Q: What is the target, and what is the starting design?

A: The target is a death-on-curing family toxin from a type II toxin-antitoxin system of Enterococcus faecium, and the binder is a 94-residue minibinder.

Target: MRYLSTKEIIKINAKVILRHSPGEMIGVKDANALDMAVKQPSQAVFNQELYPEVYEKAAILAINLAKKHPFHNGNKRTALVAMLLFLQWIVGNSGLELVDWFFIYFSLHNIYYTK

Starting binder: MSKKEDKKEERKQFKKDLKDFMKWLIKVAKKVLKKVKKMKKKGASEEDFKKFYKKSVKSAKKQIEKMPFSPSFKKLAKALVLFMLFVIITPNDD

In silico complex, binder last:
């Protein structure tokens, strides 16, 4: 099972800001929140994983990134890209383009209206 | 078929499946958002939102399993649903 590192997610945040909101502050606001989010997919209790399915692992990573706001900006977009990269064997080369389309589409329907 | 043409066809099918799934997900998201707004007006508790999230995810997963998508795409669809419904249903950090 391949997990994303803290460094990989920081790189994602930088790419997301440069692509979608250039000029906004890039980088980590809360290092502890980021560390916790990165470790959540591999959490286990009594030698049993809390998130055994790959799609569950990908989703909980994204949920914690979006909820805990570890970055100054772009937390929801970073979360979505990280989830798709975690599942990259499905999405292939289309990851960032799909994030663009997904975010724009949901914004037009006021689904991502909250900060 | 060449390897290059196979990859191009896989990308076309993936984009088509994603468009079909996104249309359905928007319908689900709108219905869920309407319910969330009603729950907020009634002063629903954090536990009520957690229960609604779990119920909504369970229902959506059941529907995804019946859809004409590959097993791999269904895993992506389930991850998207878990994330999107969480964003819509759970209150912000405050």
């Amino acid at each position: 099972m391949r997990y994303l590192s803290t460094k990989e997610i920081i790189k994602i945040n930088a790419k997301v800001i440069l692509r979608h909101s250039p000029g906004e502050m890039i980088g980590v606001k809360d290092a502890n929140a980021l560390d916790m989010a990165v470790k959540q997919p591999s959490q286990a209790v009594f030698n049993q994983e809390l998130y055994p399915e790959v799609y569950e692992k990908a989703a909980i990573l994204a949920i914690n990134l979006a909820k805990k706001h570890p970055f100054h900006n772009g937390n929801k977009r970073t979360a979505l890209v990280a989830m798709l990269l975690f599942l990259q064997w499905i999405v292939g080369n289309s990851g960032l383009e799909l994030v663009d389309w997904f975010f724009i589409y949901f914004s037009l329907h006021n689904i991502y209206y909250t900060k | 078929m060449s390897k290059k043409e196979d990859k191009k066809e896989e990308r076309k099918q993936f984009k088509k499946d994603l468009k079909d799934f996104m249309k359905w997900l928007i319908k689900v998201a709108k219905k869920v958002l309407k319910k969330v707004k009603k729950m907020k007006k009634k002063g629903a508790s954090e536990e009520d939102f957690k229960k609604f999230y779990k119920k909504s995810v369970k229902s959506a997963k059941k529907q995804i399993e019946k859809m004409p998508f590959s097993p791999s795409f269904k895993k992506l669809a389930k991850a998207l649903v878990l994330f999107m419904l969480f964003v819509i249903i759970t209150p912000n950090d405050d």

All structures and binding effects here are a model's predictions, presumably reasonable but not measured.

Q: How does the binder sit?

A: It presents mainly its first and third helices to a largely hydrophobic, helical surface. Helix 1 runs along target V91, L98, W101, F102, Y105 and F106. Helix 3 covers target Y55, I63, M83 and W89, among others, and helix 2 reaches the target through binder K61.

Q: What does F14→L do, in helix 1?

A: The calculation disfavors it. Binder F14 rests on target V91, whereas leucine finds no lasting contact. The binder shifts, and its K75 and L76 lose target W89, I90 and V91. The ring's longer reach may steady this end of the interface.

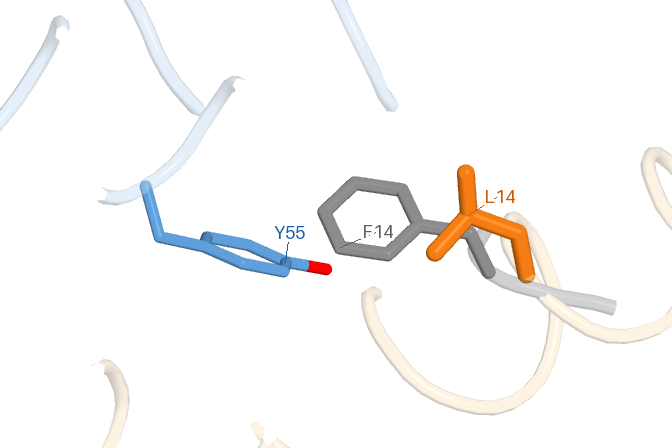
F14→L near target Y55, with the old binder overlaid on the new pose, the old side chain gray, the new one orange and target residues blue. Only one of the repeated predictions is pictured each time, with dashes for its possible hydrogen bonds; some don't hold up in repeat predictions, and the text doesn't count them.

Q: And L18→E, a turn further along?

A: It is predicted to impair binding severely. Binder L18 lies against target L98, and with glutamate the model cannot place the binder with confidence. Stripping water from a charge to press it against leucine is probably too costly.

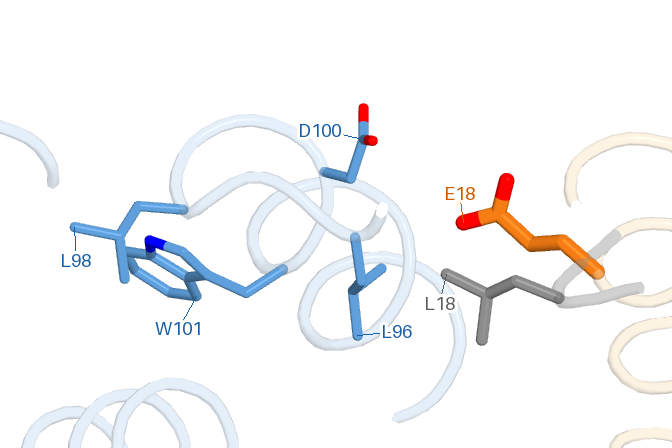
L18→E with target L96, L98, D100 and W101.

Q: What about F83→Y, in helix 3?

A: This is computed to be highly unfavorable. Binder F83 nestles among target A62, I63, A66, A79, L80 and M83. Tyrosine keeps target A79, L80 and M83 and hydrogen-bonds to the backbone of target K76, but the binder adopts another pose. The nonpolar pocket seems unable to take a hydroxyl without rearrangement.

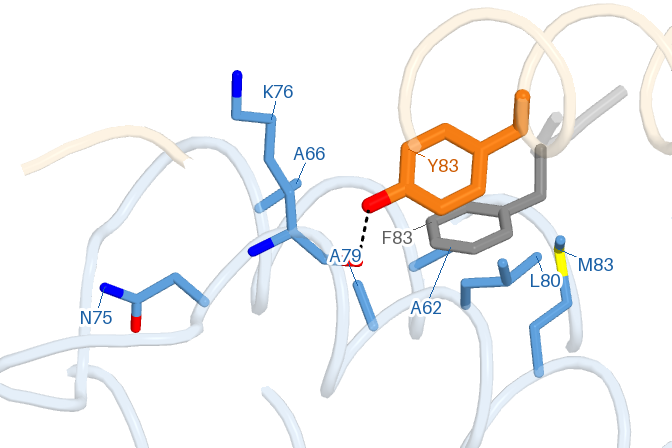
F83→Y with target A62, A66, K76, A79, L80 and M83.

Q: How does the binder's A79→E fare?

A: It is predicted to impair binding. The alanine's methyl group fits against target Y55 and M83, while glutamate only grazes Y55 from a different pose. The space is probably too tight for a longer side chain, particularly a charged one.

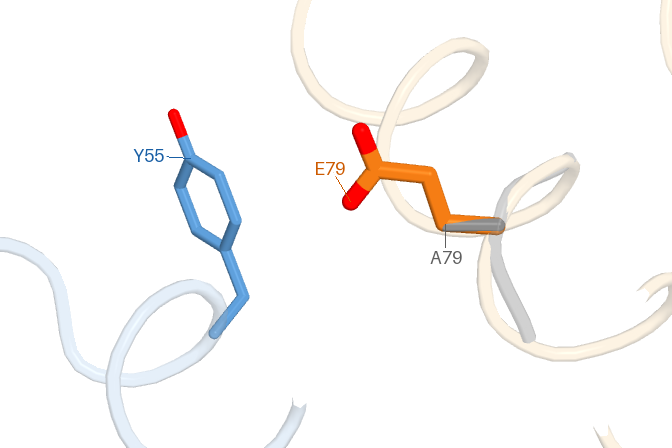
A79→E beside target Y55, with the old binder overlaid on the new pose.

Q: What happens with K61→R, in helix 2?

A: The calculation strongly disfavors it. Binder K61 leans on target Y55, but arginine holds no consistent contact, and the binder docks differently. Both are positive, so lysine's slim shape may matter, though the contacts leave the size of the penalty unexplained.

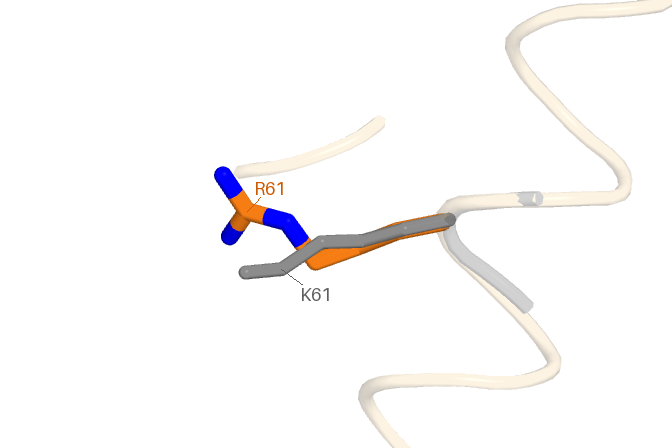
K61→R, with the old binder overlaid on the new pose.

Q: And L25→K, back in helix 1?

A: Binding is predicted to be greatly impaired. Binder L25 meets target F106, and the lysine mutant has no reliable placement. A charge likely fits poorly in this hydrophobic contact.

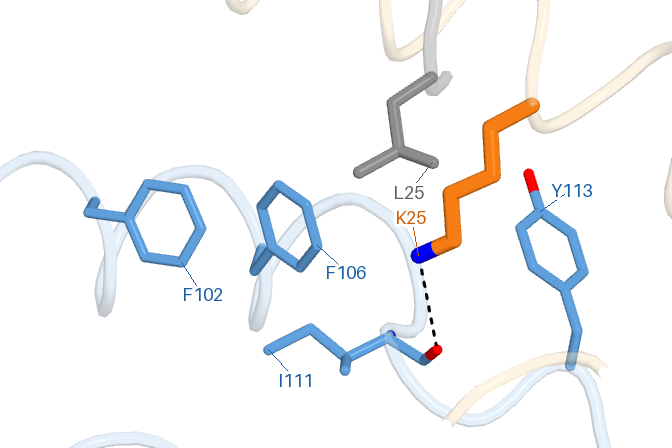
L25→K with target F102, F106, I111 and Y113.

Q: What does L82→W do, in helix 3?

A: It is computed to be unfavorable. Binder L82 fits against target Y55 and A59. Tryptophan keeps neither, and the binder takes a different pose, suggesting that a broad, rigid ring does not suit the space.

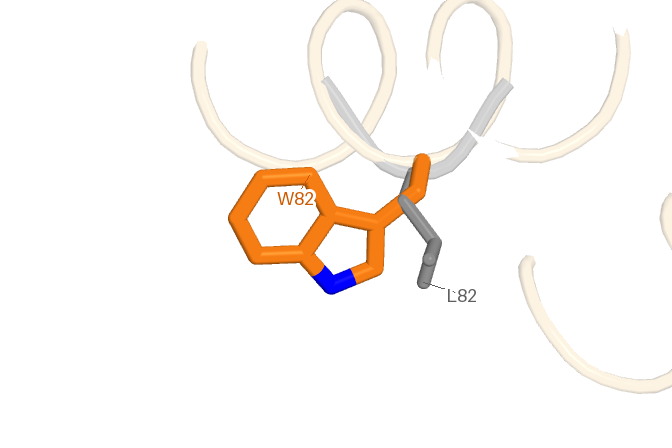
L82→W, with the old binder overlaid on the new pose.

Q: And L82→F at the same position?

A: That is strongly disfavored by the calculation. Phenylalanine also leaves target Y55 and A59, and as the binder shifts, its S72 and K75 lose target W89 and its L76 loses target V91. Leucine's branched shape seems preferable to either ring. Bulk alone cannot explain why the smaller ring fares worse.

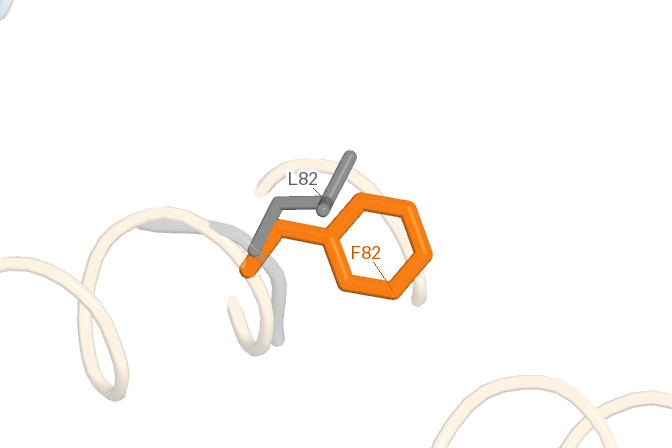
L82→F, with the old binder overlaid on the new pose.

Q: What about the binder's L80→W?

A: The change is computed to be very unfavorable. The leucine touches target M83. Tryptophan reaches target Y55 and L87 as well, but from a different pose, so its extra contacts may come at the expense of the overall fit.

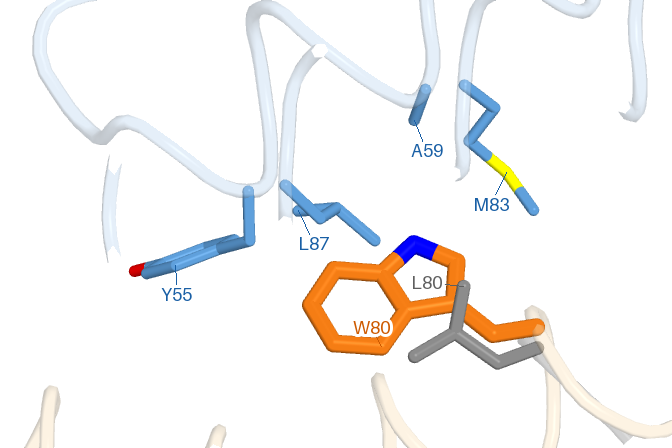
L80→W with target Y55, A59, M83 and L87, the old binder overlaid on the new pose.

Q: How does F14→P turn out?

A: It is predicted to impair binding. Like leucine here, proline fails to hold target V91, and the binder sits differently. Both lack phenylalanine's reach, and proline may also disturb the helix because it has no backbone NH to donate.

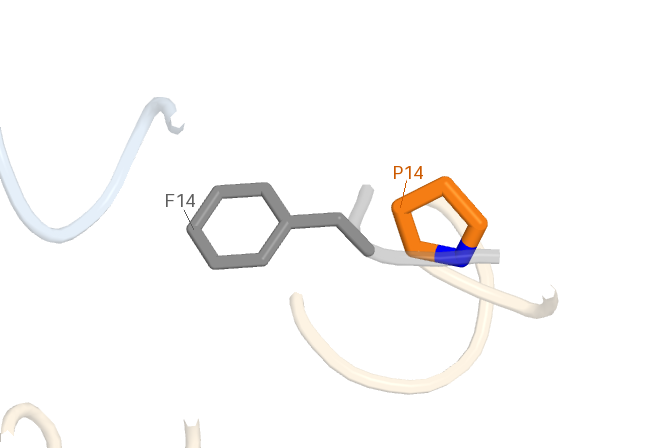
F14→P, with the old binder overlaid on the new pose.

Q: And K61→Y?

A: The calculation heavily disfavors it. Tyrosine, like arginine, loses target Y55. In the shifted pose, binder L80 gains target L87 and binder T90 hydrogen-bonds to target K76, but helix 1 loses contacts with target L98, Y105 and H109. Neither broader side chain appears to reproduce lysine's fit.

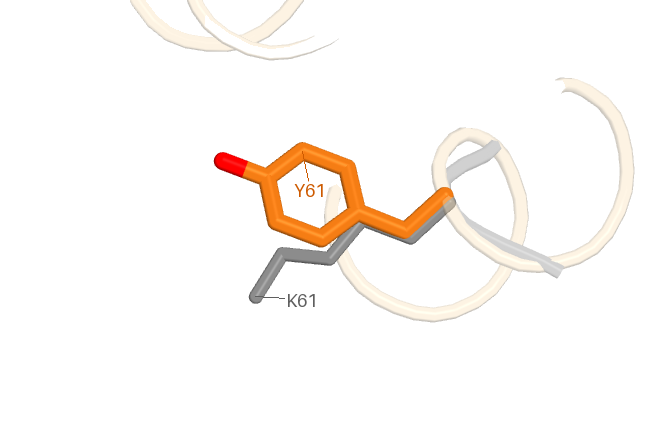
K61→Y, with the old binder overlaid on the new pose.

Q: What does I88→V do, late in helix 3?

A: It is predicted to improve binding, and this mutant becomes the reference. Binder I88 presses on target I111, whereas valine only brushes I111 and Y113. Binder L18 gains target W101, while binder S72 loses target W89. Removing one carbon may let the helices settle better, though the contacts give no clear cause.

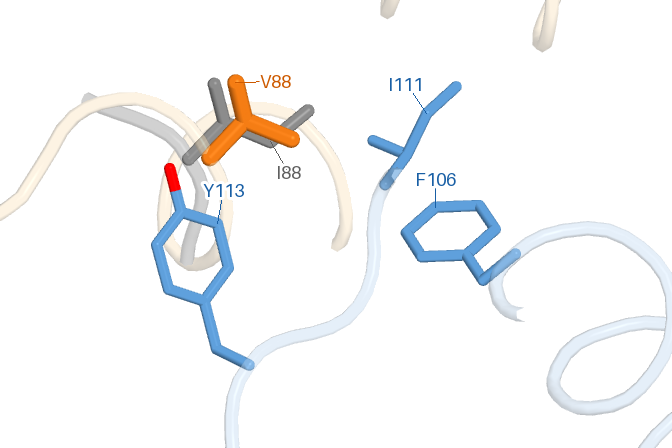
I88→V with target F106, I111 and Y113.

Q: With V88 in place, what about M22→K?

A: The calculation strongly favors it, so the reference now carries both mutations. Binder M22 touches target W101 and F102, and lysine keeps only W101. Binder F14 gains target I90 and binder L25 gains target W101 and F106, while binder L18 loses target W101 and binder I26 loses target H109. Lysine's carbon chain can lie along a tryptophan with its charge in water, which may allow helix 1 to seat better.

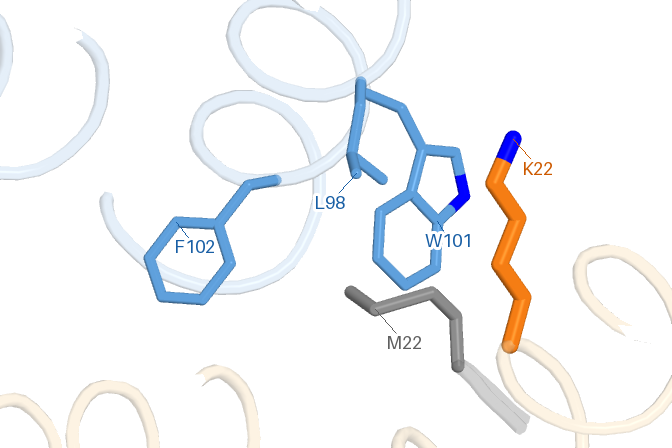
M22→K with target L98, W101 and F102.

Q: How does K78→H compare with that reference?

A: It is computed to be highly unfavorable. Binder K78 lies against target Y55, which histidine fails to hold. Binder K61 loses Y55 too, binder S72 loses target I90, and binder L33 trades target H109 for Y112. A short ring probably cannot replace the long, flexible chain beside this tyrosine.

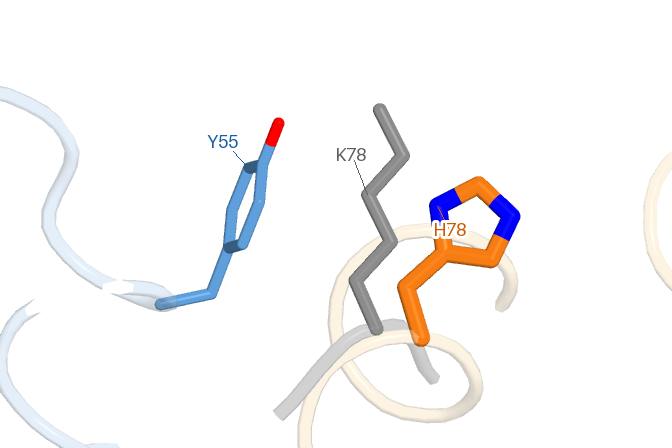
K78→H beside target Y55.

Q: What about S72→K?

A: Predicted binding is about unchanged, and the reference keeps serine. Both residues touch target W89 and I90. Lysine adds a hydrogen bond to the backbone of W89, while binder L80 loses target L98. The new bond may gain little because it replaces bonds to water.

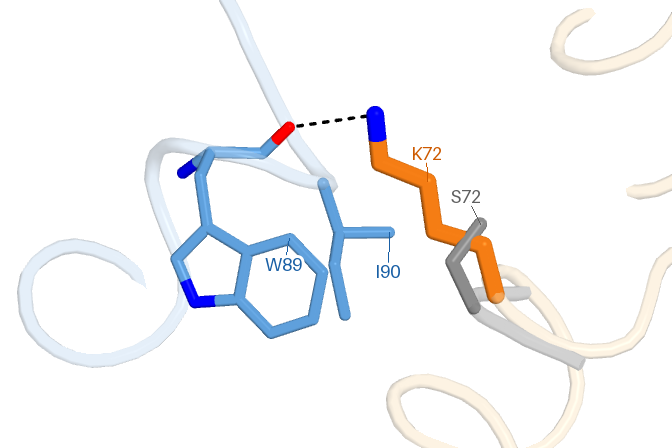
S72→K with target W89 and I90.

Q: And I26→M?

A: It is computed to be roughly neutral and is not carried forward. Methionine covers target W101 and Y105 as isoleucine does, although binder L33 loses target H109. These rings seem to accept either nonpolar shape.

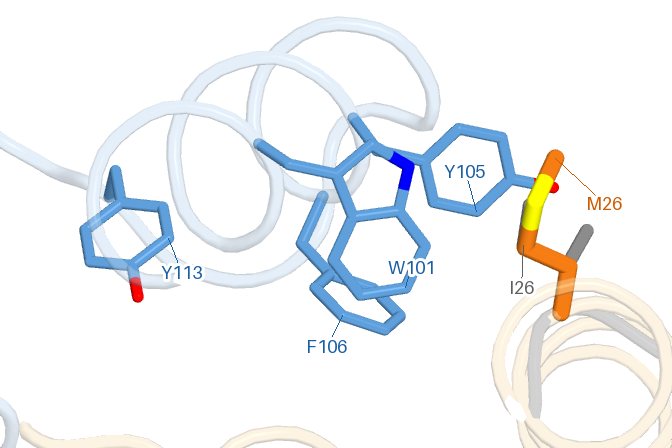
I26→M with target W101, Y105, F106 and Y113.

Q: What does the binder's A79→Y do?

A: It is predicted to impair binding drastically. Alanine sits against target Y55 and M83, and with tyrosine no dependable pose emerges. Together with the glutamate result, this suggests room for only a small side chain.

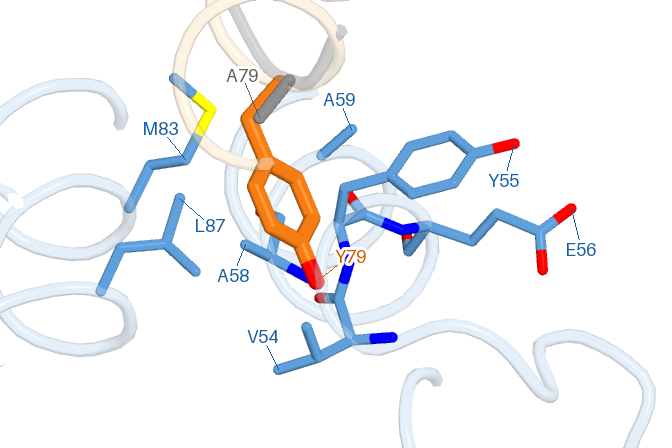
A79→Y overlaid on the earlier design's pose, with target V54, Y55, A59, M83 and L87.

Q: And the binder's L80→V?

A: This is strongly disfavored by the calculation. In the reference, the leucine bridges target M83 and L98. Valine keeps M83 but exchanges L98 for target W101 as the binder shifts. Binder F14 leaves target I90 and V91 for L96, and binder L18 loses target L98, while binder K22 and M84 pick up target F103 and L108, respectively. Since tryptophan also moves the binder, leucine's size probably helps fix the alignment.

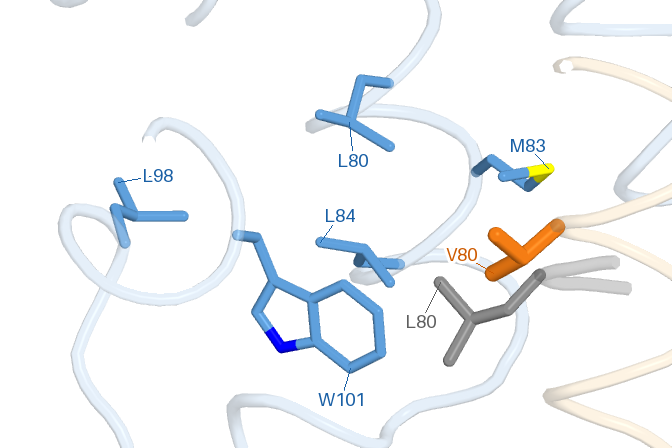
Binder L80→V with target L80, M83, L84, L98 and W101.

Q: What happens with F86→D?

A: The result is computed to be very unfavorable. Binder F86 covers target I63 and K67. Aspartate instead forms a salt bridge with target K76 in a different pose, which apparently cannot repay the lost nonpolar packing.

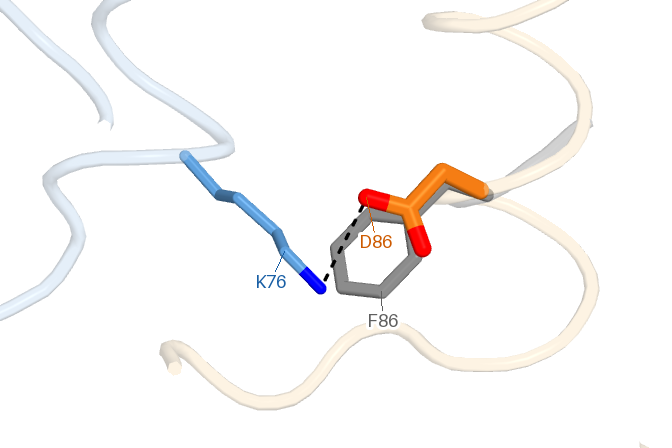
F86→D beside target K76, with the old binder overlaid on the new pose.

Q: Which design comes out best overall?

A: The one with I88→V + M22→K. Its interface is modelled with confidence, and its predicted binding is greatly improved over the start.

Final binder: MSKKEDKKEERKQFKKDLKDFKKWLIKVAKKVLKKVKKMKKKGASEEDFKKFYKKSVKSAKKQIEKMPFSPSFKKLAKALVLFMLFVVITPNDD

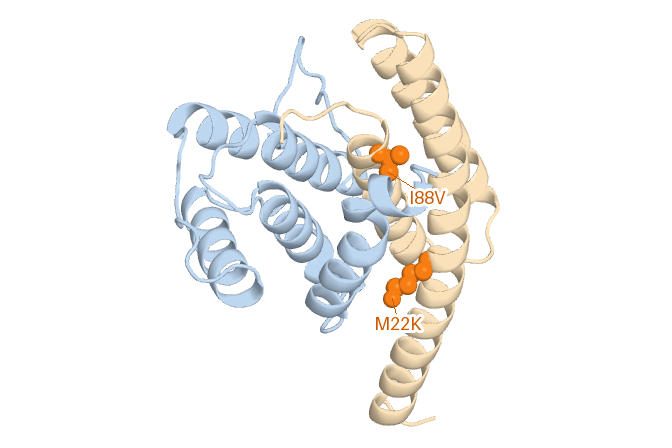
The final complex, with the target pale blue, the binder pale orange and the side chains that differ from the start as orange spheres.

Q: What does this target want from a binder?

A: The predictions favor closely fitted hydrophobic side chains on two helices. On binder helix 3, that means F83 in the pocket around target A62, I63 and A66, F86 over target I63 and K67, a small residue at 79, and leucines at 80 and 82. On helix 1, they favor F14 against target I90 and V91, L18 against target L98, and L25 against target W101 and F106.

Lysine is favored beside the target's aromatic rings, at binder 61 and 78 by Y55 and at binder 22 by W101. Valine is preferred to isoleucine at binder 88, while 26 tolerates methionine and 72 tolerates lysine.

The predictions argue against charges at binder 18, 25, 79 and 86, a hydroxyl at 83, large rings at 79, 80 and 82, and shorter side chains at 14 and 80. They also give little reason to seek a new hydrogen bond or salt bridge if it costs the existing packing.